# Shaping a minibinder against an LprI-like domain

The target is the lysozyme inhibitor LprI-like N-terminal domain-containing protein from Enterobacterales.

Target sequence: MKLFSVLSFFIILISASDKDKKNTNEIIEKCMNIKYSPDVIDCMMKKEKETKKAYNKEFEAYLKSELNQDEISRDKESFTKLAREAKEGWDLYSENECLAEAASYEKNNDGYNATYNICLIEKNTQRINYYKEHKH

Starting binder: SSSKRRELEERLIELIEKFAELIEKAENGDDKEDIKREARKRARELGRLLDEMEEEGVSDDILRIARQLLIEFIRIARQ

Modelled complex:
């Protein structure tokens, strides 16, 4: 077993929460390197939109992959309905939780916007990782 | 005014010093929830300072430092 293989094994054993925070931090670092300072916050808004789009795309890929499994029960219609309802629940939870976190700031100042978008980037990333890990 | 801008910039320096102290406390094993709570408090203070600095025409180089610091406080608060 080479050192690189051991490190890969430890990364796999790290909790999903830790991986999601690392991915989120990597995204945020890209915005912090922007030279023109007003664009830093706008970058976070753009990254939230990008990760939201990726999250929605990954959900549809996950759903398609699960429905194509021969081992899925004859309740494919029920699975689809429940999976979409779970996604809707997550979307509502994420929006409300991130707005609540941002609410301690004055509305629409940099602290408000950064907190809201960083929170959502993390939520989007969490679901992307979830779908990738549970695909067959 | 230049006097007001210098006052705001000095408040930014104080927040930079508070960040360094907060990092030292975290490295010394202080309670994680206390660290996060202080980071949130400083992030709110810095958000208000940023609004004032923009209104007073503080330079973009200084605003960039302030925004970077704000993001660092927010990241600690969200750990």
């Amino acid at each position: 077993m080479k050192l690189f293989s051991v490190l890969s094994f430890f990364i796999i054993l790290i909790s999903a929460s830790d991986k999601d925070k690392k991915n989120t931090n990597e995204i945020i670092e890209k915005c912090m390197n922007i030279k023109y300072s007003p664009d830093v916050i706008d970058c976070m808004m753009k990254k939230e939109k990008e990760t939201k789009k990726a999250y929605n795309k990954e959900f549809e890929a996950y759903l398609k992959s699960e429905l194509n499994q021969d081992e899925i029960s004859r309740d494919k219609e029920s699975f689809t309905k429940l999976a979409r309802e779970a996604k809707e629940g997550w979307d509502l939870y994420s929006e409300n939780e991130c707005l609540a976190e941002a609410a301690s700031y004055e509305k629409n100042n940099d602290g408000y916007n950064a907190t809201y978008n960083i929170c959502l980037i993390e939520k989007n990333t969490q679901r992307i990782n979830y779908y990738k890990e549970h695909k067959h | 005014s230049s006097s007001k801008r210098r006052e705001l910039e000095e408040r930014l320096i104080e927040l930079i010093e508070k960040f360094a102290e907060l990092i030292e406390k975290a490295e010394n094993g202080d309670d994680k929830e206390d660290i996060k709570r202080e980071a949130r408090k400083r992030a709110r203070e810095l958000g208000r300072l940023l609004d004032e600095m923009e209104e007073e025409g503080v330079s973009d180089d200084i605003l960039r430092i302030a925004r970077q610091l704000l993001i660092e406080f927010i990241r600690i608060a969200r750990q």

Every structure here is a computed model of target and binder together, and every binding outcome is a prediction, not a measurement.

## Helix 2 beside the target's Y105 and E106

The first mutant carried R48K, in the binder's helix 2, where the arginine had rested against the target's E106. Predicted affinity following the edit turned out about the same. The lysine only grazed the target's E106 and N109. It kept the positive charge, which may be all this spot needed, and the starting design remained the incumbent.

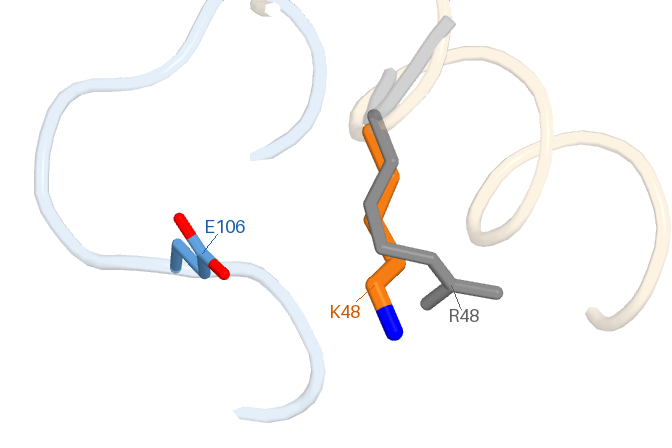
R48K beside the target's E106, with the old side chain in gray, the new one in orange and the target in blue. These views use one predicted model apiece and draw its polar contacts as dashes; the text counts only contacts that most of the models share.

One turn earlier, R44Q replaced an arginine that lay against the target's S104 and Y105. Taken on its own, the edit appeared to favor binding in the model. The glutamine kept both neighbors and added hydrogen bonds to the backbone and side chain of S104. Its shorter, neutral amide, able to both donate and accept, probably suited that helix end better. This mutant became the incumbent.

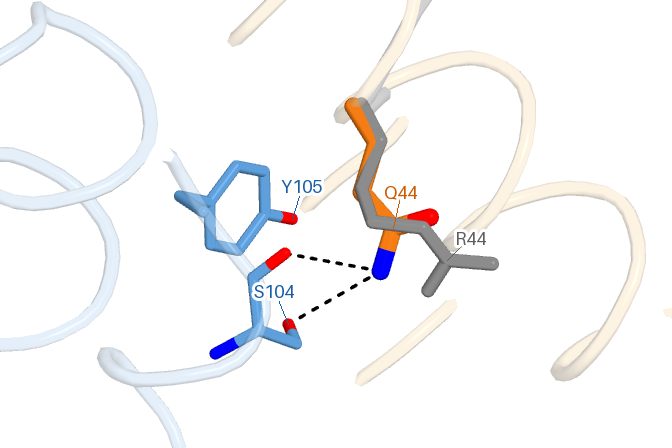
R44Q with the target's S104 and Y105.

Next door, A43M lengthened an alanine that touched the target's Y105. Upon this edit, the complex was predicted to form far less readily. The methionine still met Y105, and the binder's I74 gained the target's A114, so the contacts alone don't explain the drop. Perhaps there was too little room for a long side chain. The alanine stayed.

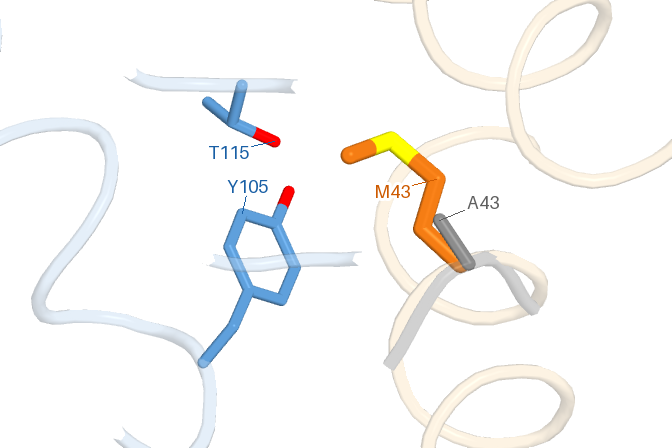
A43M with the target's Y105 and T115.

## Across the binder's helices

G47A and R67V came together. In the binder's helix 2, G47 had hardly reached the target's N109. In helix 3, R67 had hydrogen-bonded to the target's S37, leaned on I41 and formed a salt bridge with D110. With both edits applied, predicted binding was enhanced. The alanine settled against Y105, and the valine against the target's V40 and I41. Alanine stabilizes helices and valine matches greasy neighbors, so either could have outweighed the lost polar bonds. Both passed into the new incumbent.

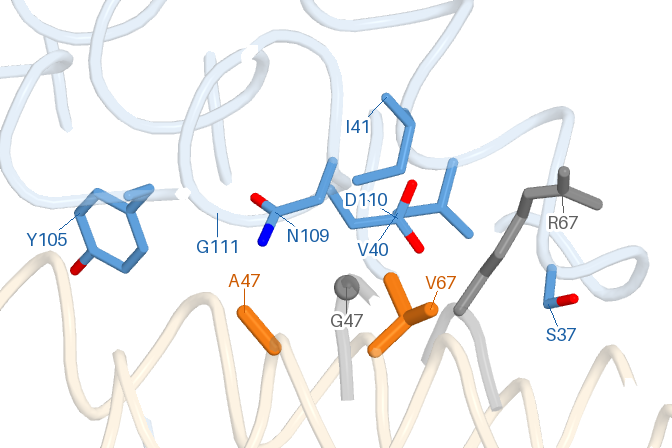
G47A and R67V with the target's S37, V40, I41, Y105, N109 and D110.

E72W put a large ring on helix 3, where the glutamate had touched the target's M32. Computed affinity turned out essentially unchanged. The tryptophan reached the target's F10 and I14 as well as M32, while the binder's Q68 stopped nestling against M32. The extra hydrophobic contact apparently brought no net gain, and the edit was dropped.

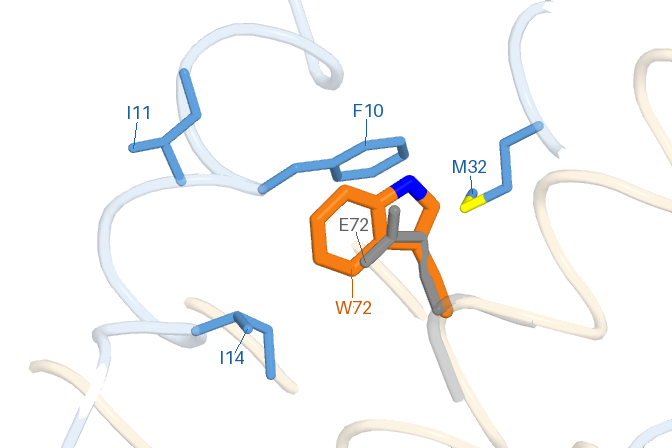
E72W with the target's F10, I14 and M32.

The next mutant combined F19Y, G57E, R64Y and R75L. The binder's F19, in helix 1, had touched the target's F10, while G57 sat in a loop with no lasting contact. On helix 3, R64 had lain along the target's K35 and S37, and R75 had met I28 and paired with E29. Taken together, the edits appeared binding-neutral in the model.

The binder's Y64 hydrogen-bonded to the backbone of the target's M32 and covered I34 and K35. Y19 moved to the target's F9, L75 found its L13 and I118, and E57 stayed clear. However, the E29 salt bridge vanished, as did the hydrogen bonds from the binder's D60 to S37. Gains and losses may have cancelled, and the incumbent stood.

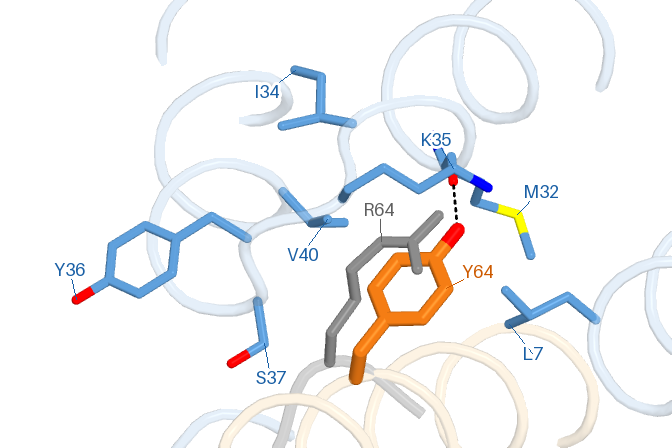
R64Y with the target's M32, I34, K35, S37 and V40.

A43G and L69G removed two binder side chains, the alanine against the target's Y105 and a helix 3 leucine against its F10. Upon these edits, the modelled complex formed about as readily. Both contacts faded to a light brush, and the binder's Q44 lost its bond to the S104 side chain. Neither removed side chain seemed essential, suggesting that position 43 tolerated shrinking better than growing. Neither glycine was kept.

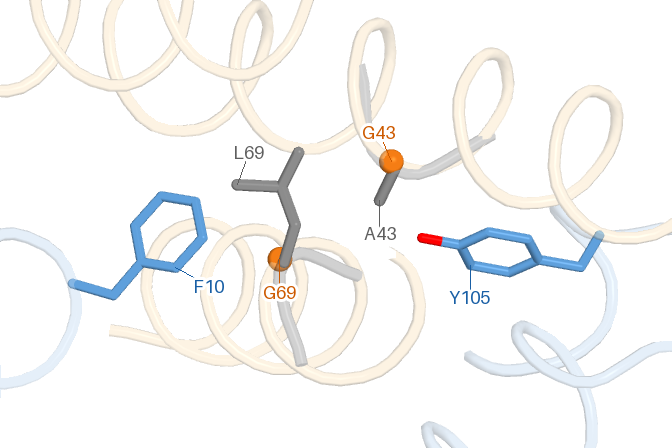
A43G and L69G with the target's Y105 and F10.

## Facing the target's V40 and Y105

I23L, A47D, D51L and V67N were tried as a set. The binder's I23 had just grazed the target's L13, A47 had rested on Y105, D51 had sat near the like-charged E106, and V67 had lain against V40 and I41. With these edits applied, binding was expected to be reduced.

The new D47 hydrogen-bonded to the target's N109 and to the backbone of D110 and G111, while L23 met L13 and L51 met N109. N67 kept I41 but lost V40, and the binder's D60 slipped off the target's Y36. Burying polar groups means stripping away their water, a cost the new bonds may not have repaid, though no single edit can be blamed. The incumbent stayed.

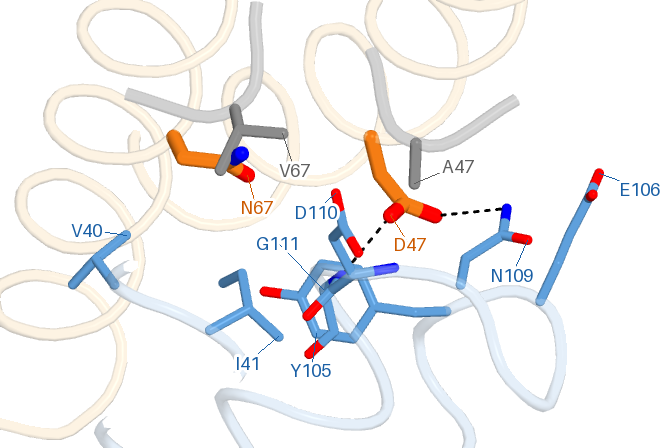
A47D and V67N with the target's V40, I41, Y105, N109, D110 and G111.

Then came R40L, R64Y, Q68I and E72R. The binder's R40, in helix 2, had only skimmed the target's S104 and Y105, and R64 had lain along K35 and S37. Q68 and E72 had both touched the target's M32, with Q68 also bonding to its backbone. Predicted affinity following these edits turned out higher.

The binder's L40 leaned on Y105, and I68 on M32. Y64 bonded to the M32 backbone and covered the target's I34, K35 and V40, while R72 formed a salt bridge with E29. Better-matched nonpolar surfaces and the charge reversal are both plausible reasons. The credit can't be divided, and R64Y had already appeared in a neutral mutant. All four edits entered the new incumbent.

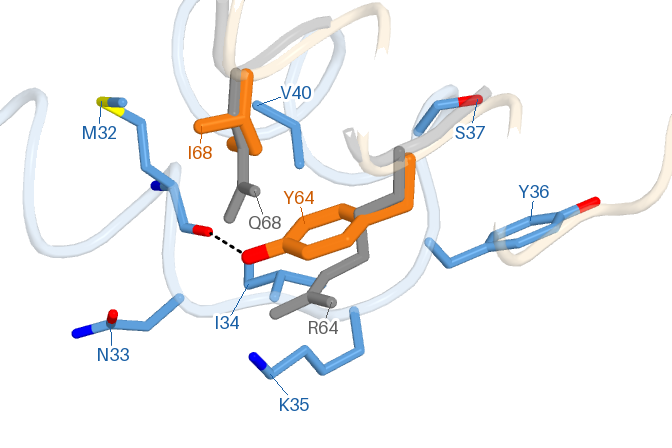
R64Y and Q68I with the target's M32, I34, K35 and V40.

## Positions 16, 65 and 72

I16S and I65R changed isoleucines in the binder's helices 1 and 3, neither in sustained contact with the target. Taken as a pair, they appeared neutral for predicted binding. The serine and arginine found no steady partners either, which probably explains the indifference. They were not carried forward.

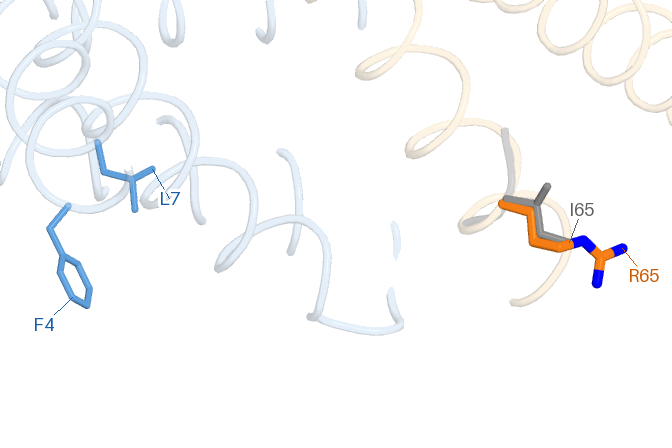
I65R with the target's F4 and L7.

R72F replaced the binder arginine that paired with the target's E29 and touched M32. Upon this edit, the complex was computed to form about as readily. The phenylalanine kept M32 but could make no salt bridge, suggesting that the bridge was dispensable or that the ring made up for it. The incumbent kept its arginine.

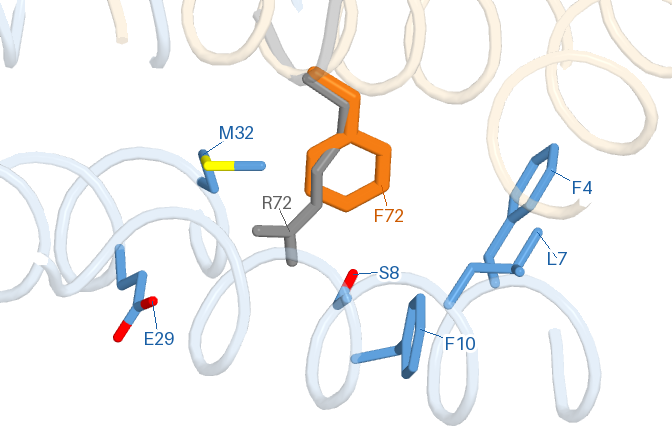
R72F with the target's F10, E29 and M32.

R72K swapped that same arginine, with its E29 and M32 contacts, for the other long basic residue. With lysine in place, predicted binding was maintained. It too touched the target's M32 without bridging to E29, and was not adopted. Glutamate, tryptophan, phenylalanine, lysine and arginine had all reached M32 from here, so the position seemed to care little about charge.

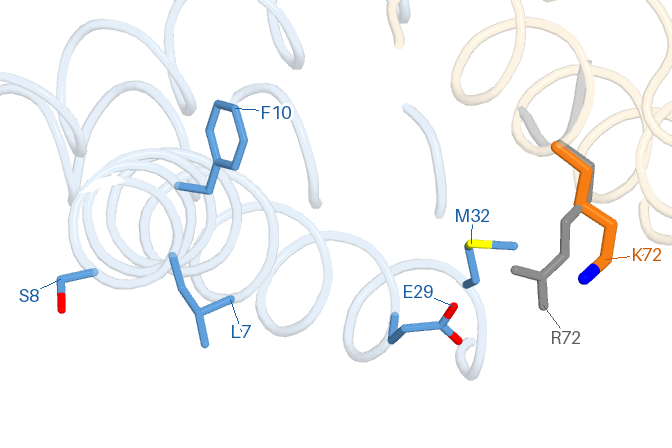
R72K with the target's F10, E29 and M32.

## Helix 2 and the binder's C terminus

D51S and E54M removed two acids from the binder's helix 2 that had sat near the target's acidic E106 and D110, respectively. Modelled affinity turned out about the same. The serine just brushed the target's N109, and the methionine its S37 and D110. Water may already have screened the repulsion, leaving little to gain. The incumbent kept both acids.

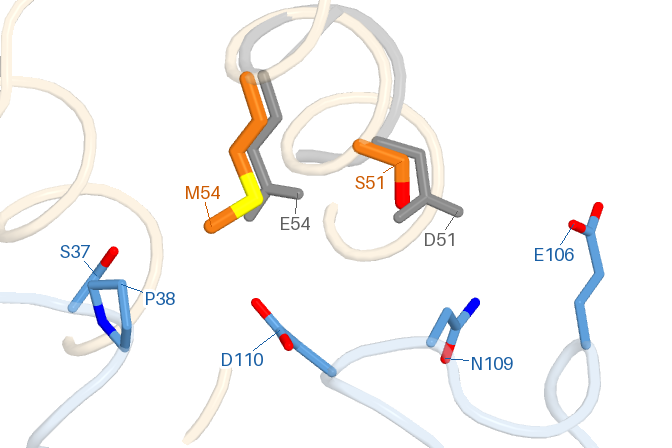
D51S and E54M with the target's S37, E106, N109 and D110.

L50I and Q79L altered a helix 2 leucine that skimmed the target's D110 and the binder's last residue, which skimmed K21. Taken together, they appeared to leave predicted binding where it was. The isoleucine was just as loosely engaged, and the new leucine held no contact. Both positions seemed peripheral, and the incumbent stood.

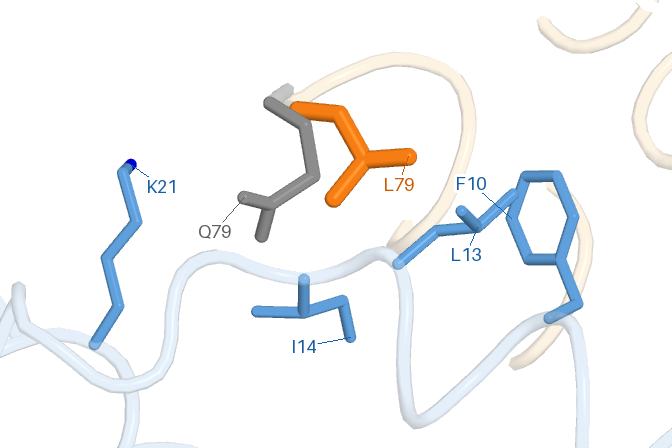
Q79L with the target's F10, L13, I14 and K21.

A43Y and Q79M changed the binder alanine against the target's Y105, along with that terminal glutamine near K21. Upon these edits, the complex was predicted to form much less readily. The tyrosine bonded to the Y105 backbone and reached the target's G111, and the methionine found its I14. Meanwhile, the binder's A47 lost Y105 and V67 lost the target's V40. Q79M can't be ruled out, but the echo of A43M suggests that bulk at 43 wedged the surfaces out of fit. Both edits were discarded.

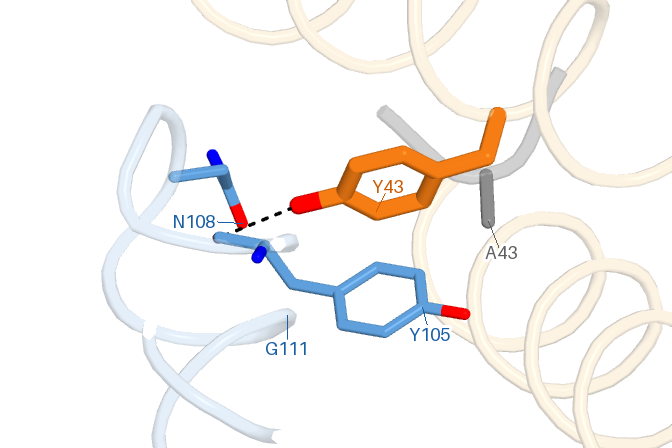
A43Y with the target's Y105, N108 and G111.

I16A and L50F changed a binder isoleucine with no steady target contact and the leucine that skimmed the target's D110. With both applied, binding was expected to hold steady. The alanine stayed clear, while the phenylalanine lay against the target's S37 and D110, polar partners that probably offered a ring little reward. The incumbent was unchanged.

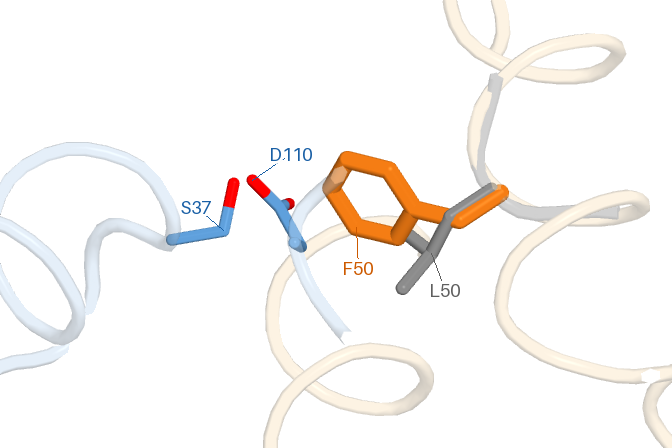
L50F with the target's S37 and D110.

## What this target wants

The best design carried R40L, R44Q, G47A, R64Y, R67V, Q68I and E72R. It was predicted to bind far better than the start, with a confidently modelled interface.

Final binder: SSSKRRELEERLIELIEKFAELIEKAENGDDKEDIKREALKRAQELARLLDEMEEEGVSDDILYIAVILLIRFIRIARQ

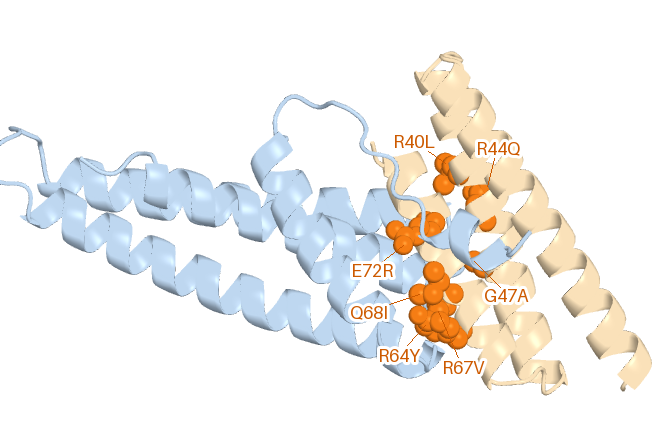
The whole final complex, with the target in pale blue, the binder in pale orange and the side chains that differ from the start as orange spheres.

On the binder's helix 2, the predictions favor a close fit around the target's Y105, with leucine at 40, small residues at 43 and 47, and glutamine at 44 bonding to the S104 backbone. R44Q was the only gain traced to a single edit.

On helix 3, they favor a largely nonpolar face. The binder's Y64, V67, I68 and I71 covered the target's M32, I34, V40, I41 and M44, with the tyrosine also bonding to backbone. Further along, the binder's R75 paired with the target's E29, and R78 with E101 and E122, though neither arginine was tested alone. Position 72 accepted varied long side chains, and edits at 48, 50 and 54 made little difference.

Above all, the predictions argue against bulk at binder position 43 and, less certainly, against polar residues at 47 and 67. Reaching for the target's F10 and I14 brought no clear predicted benefit.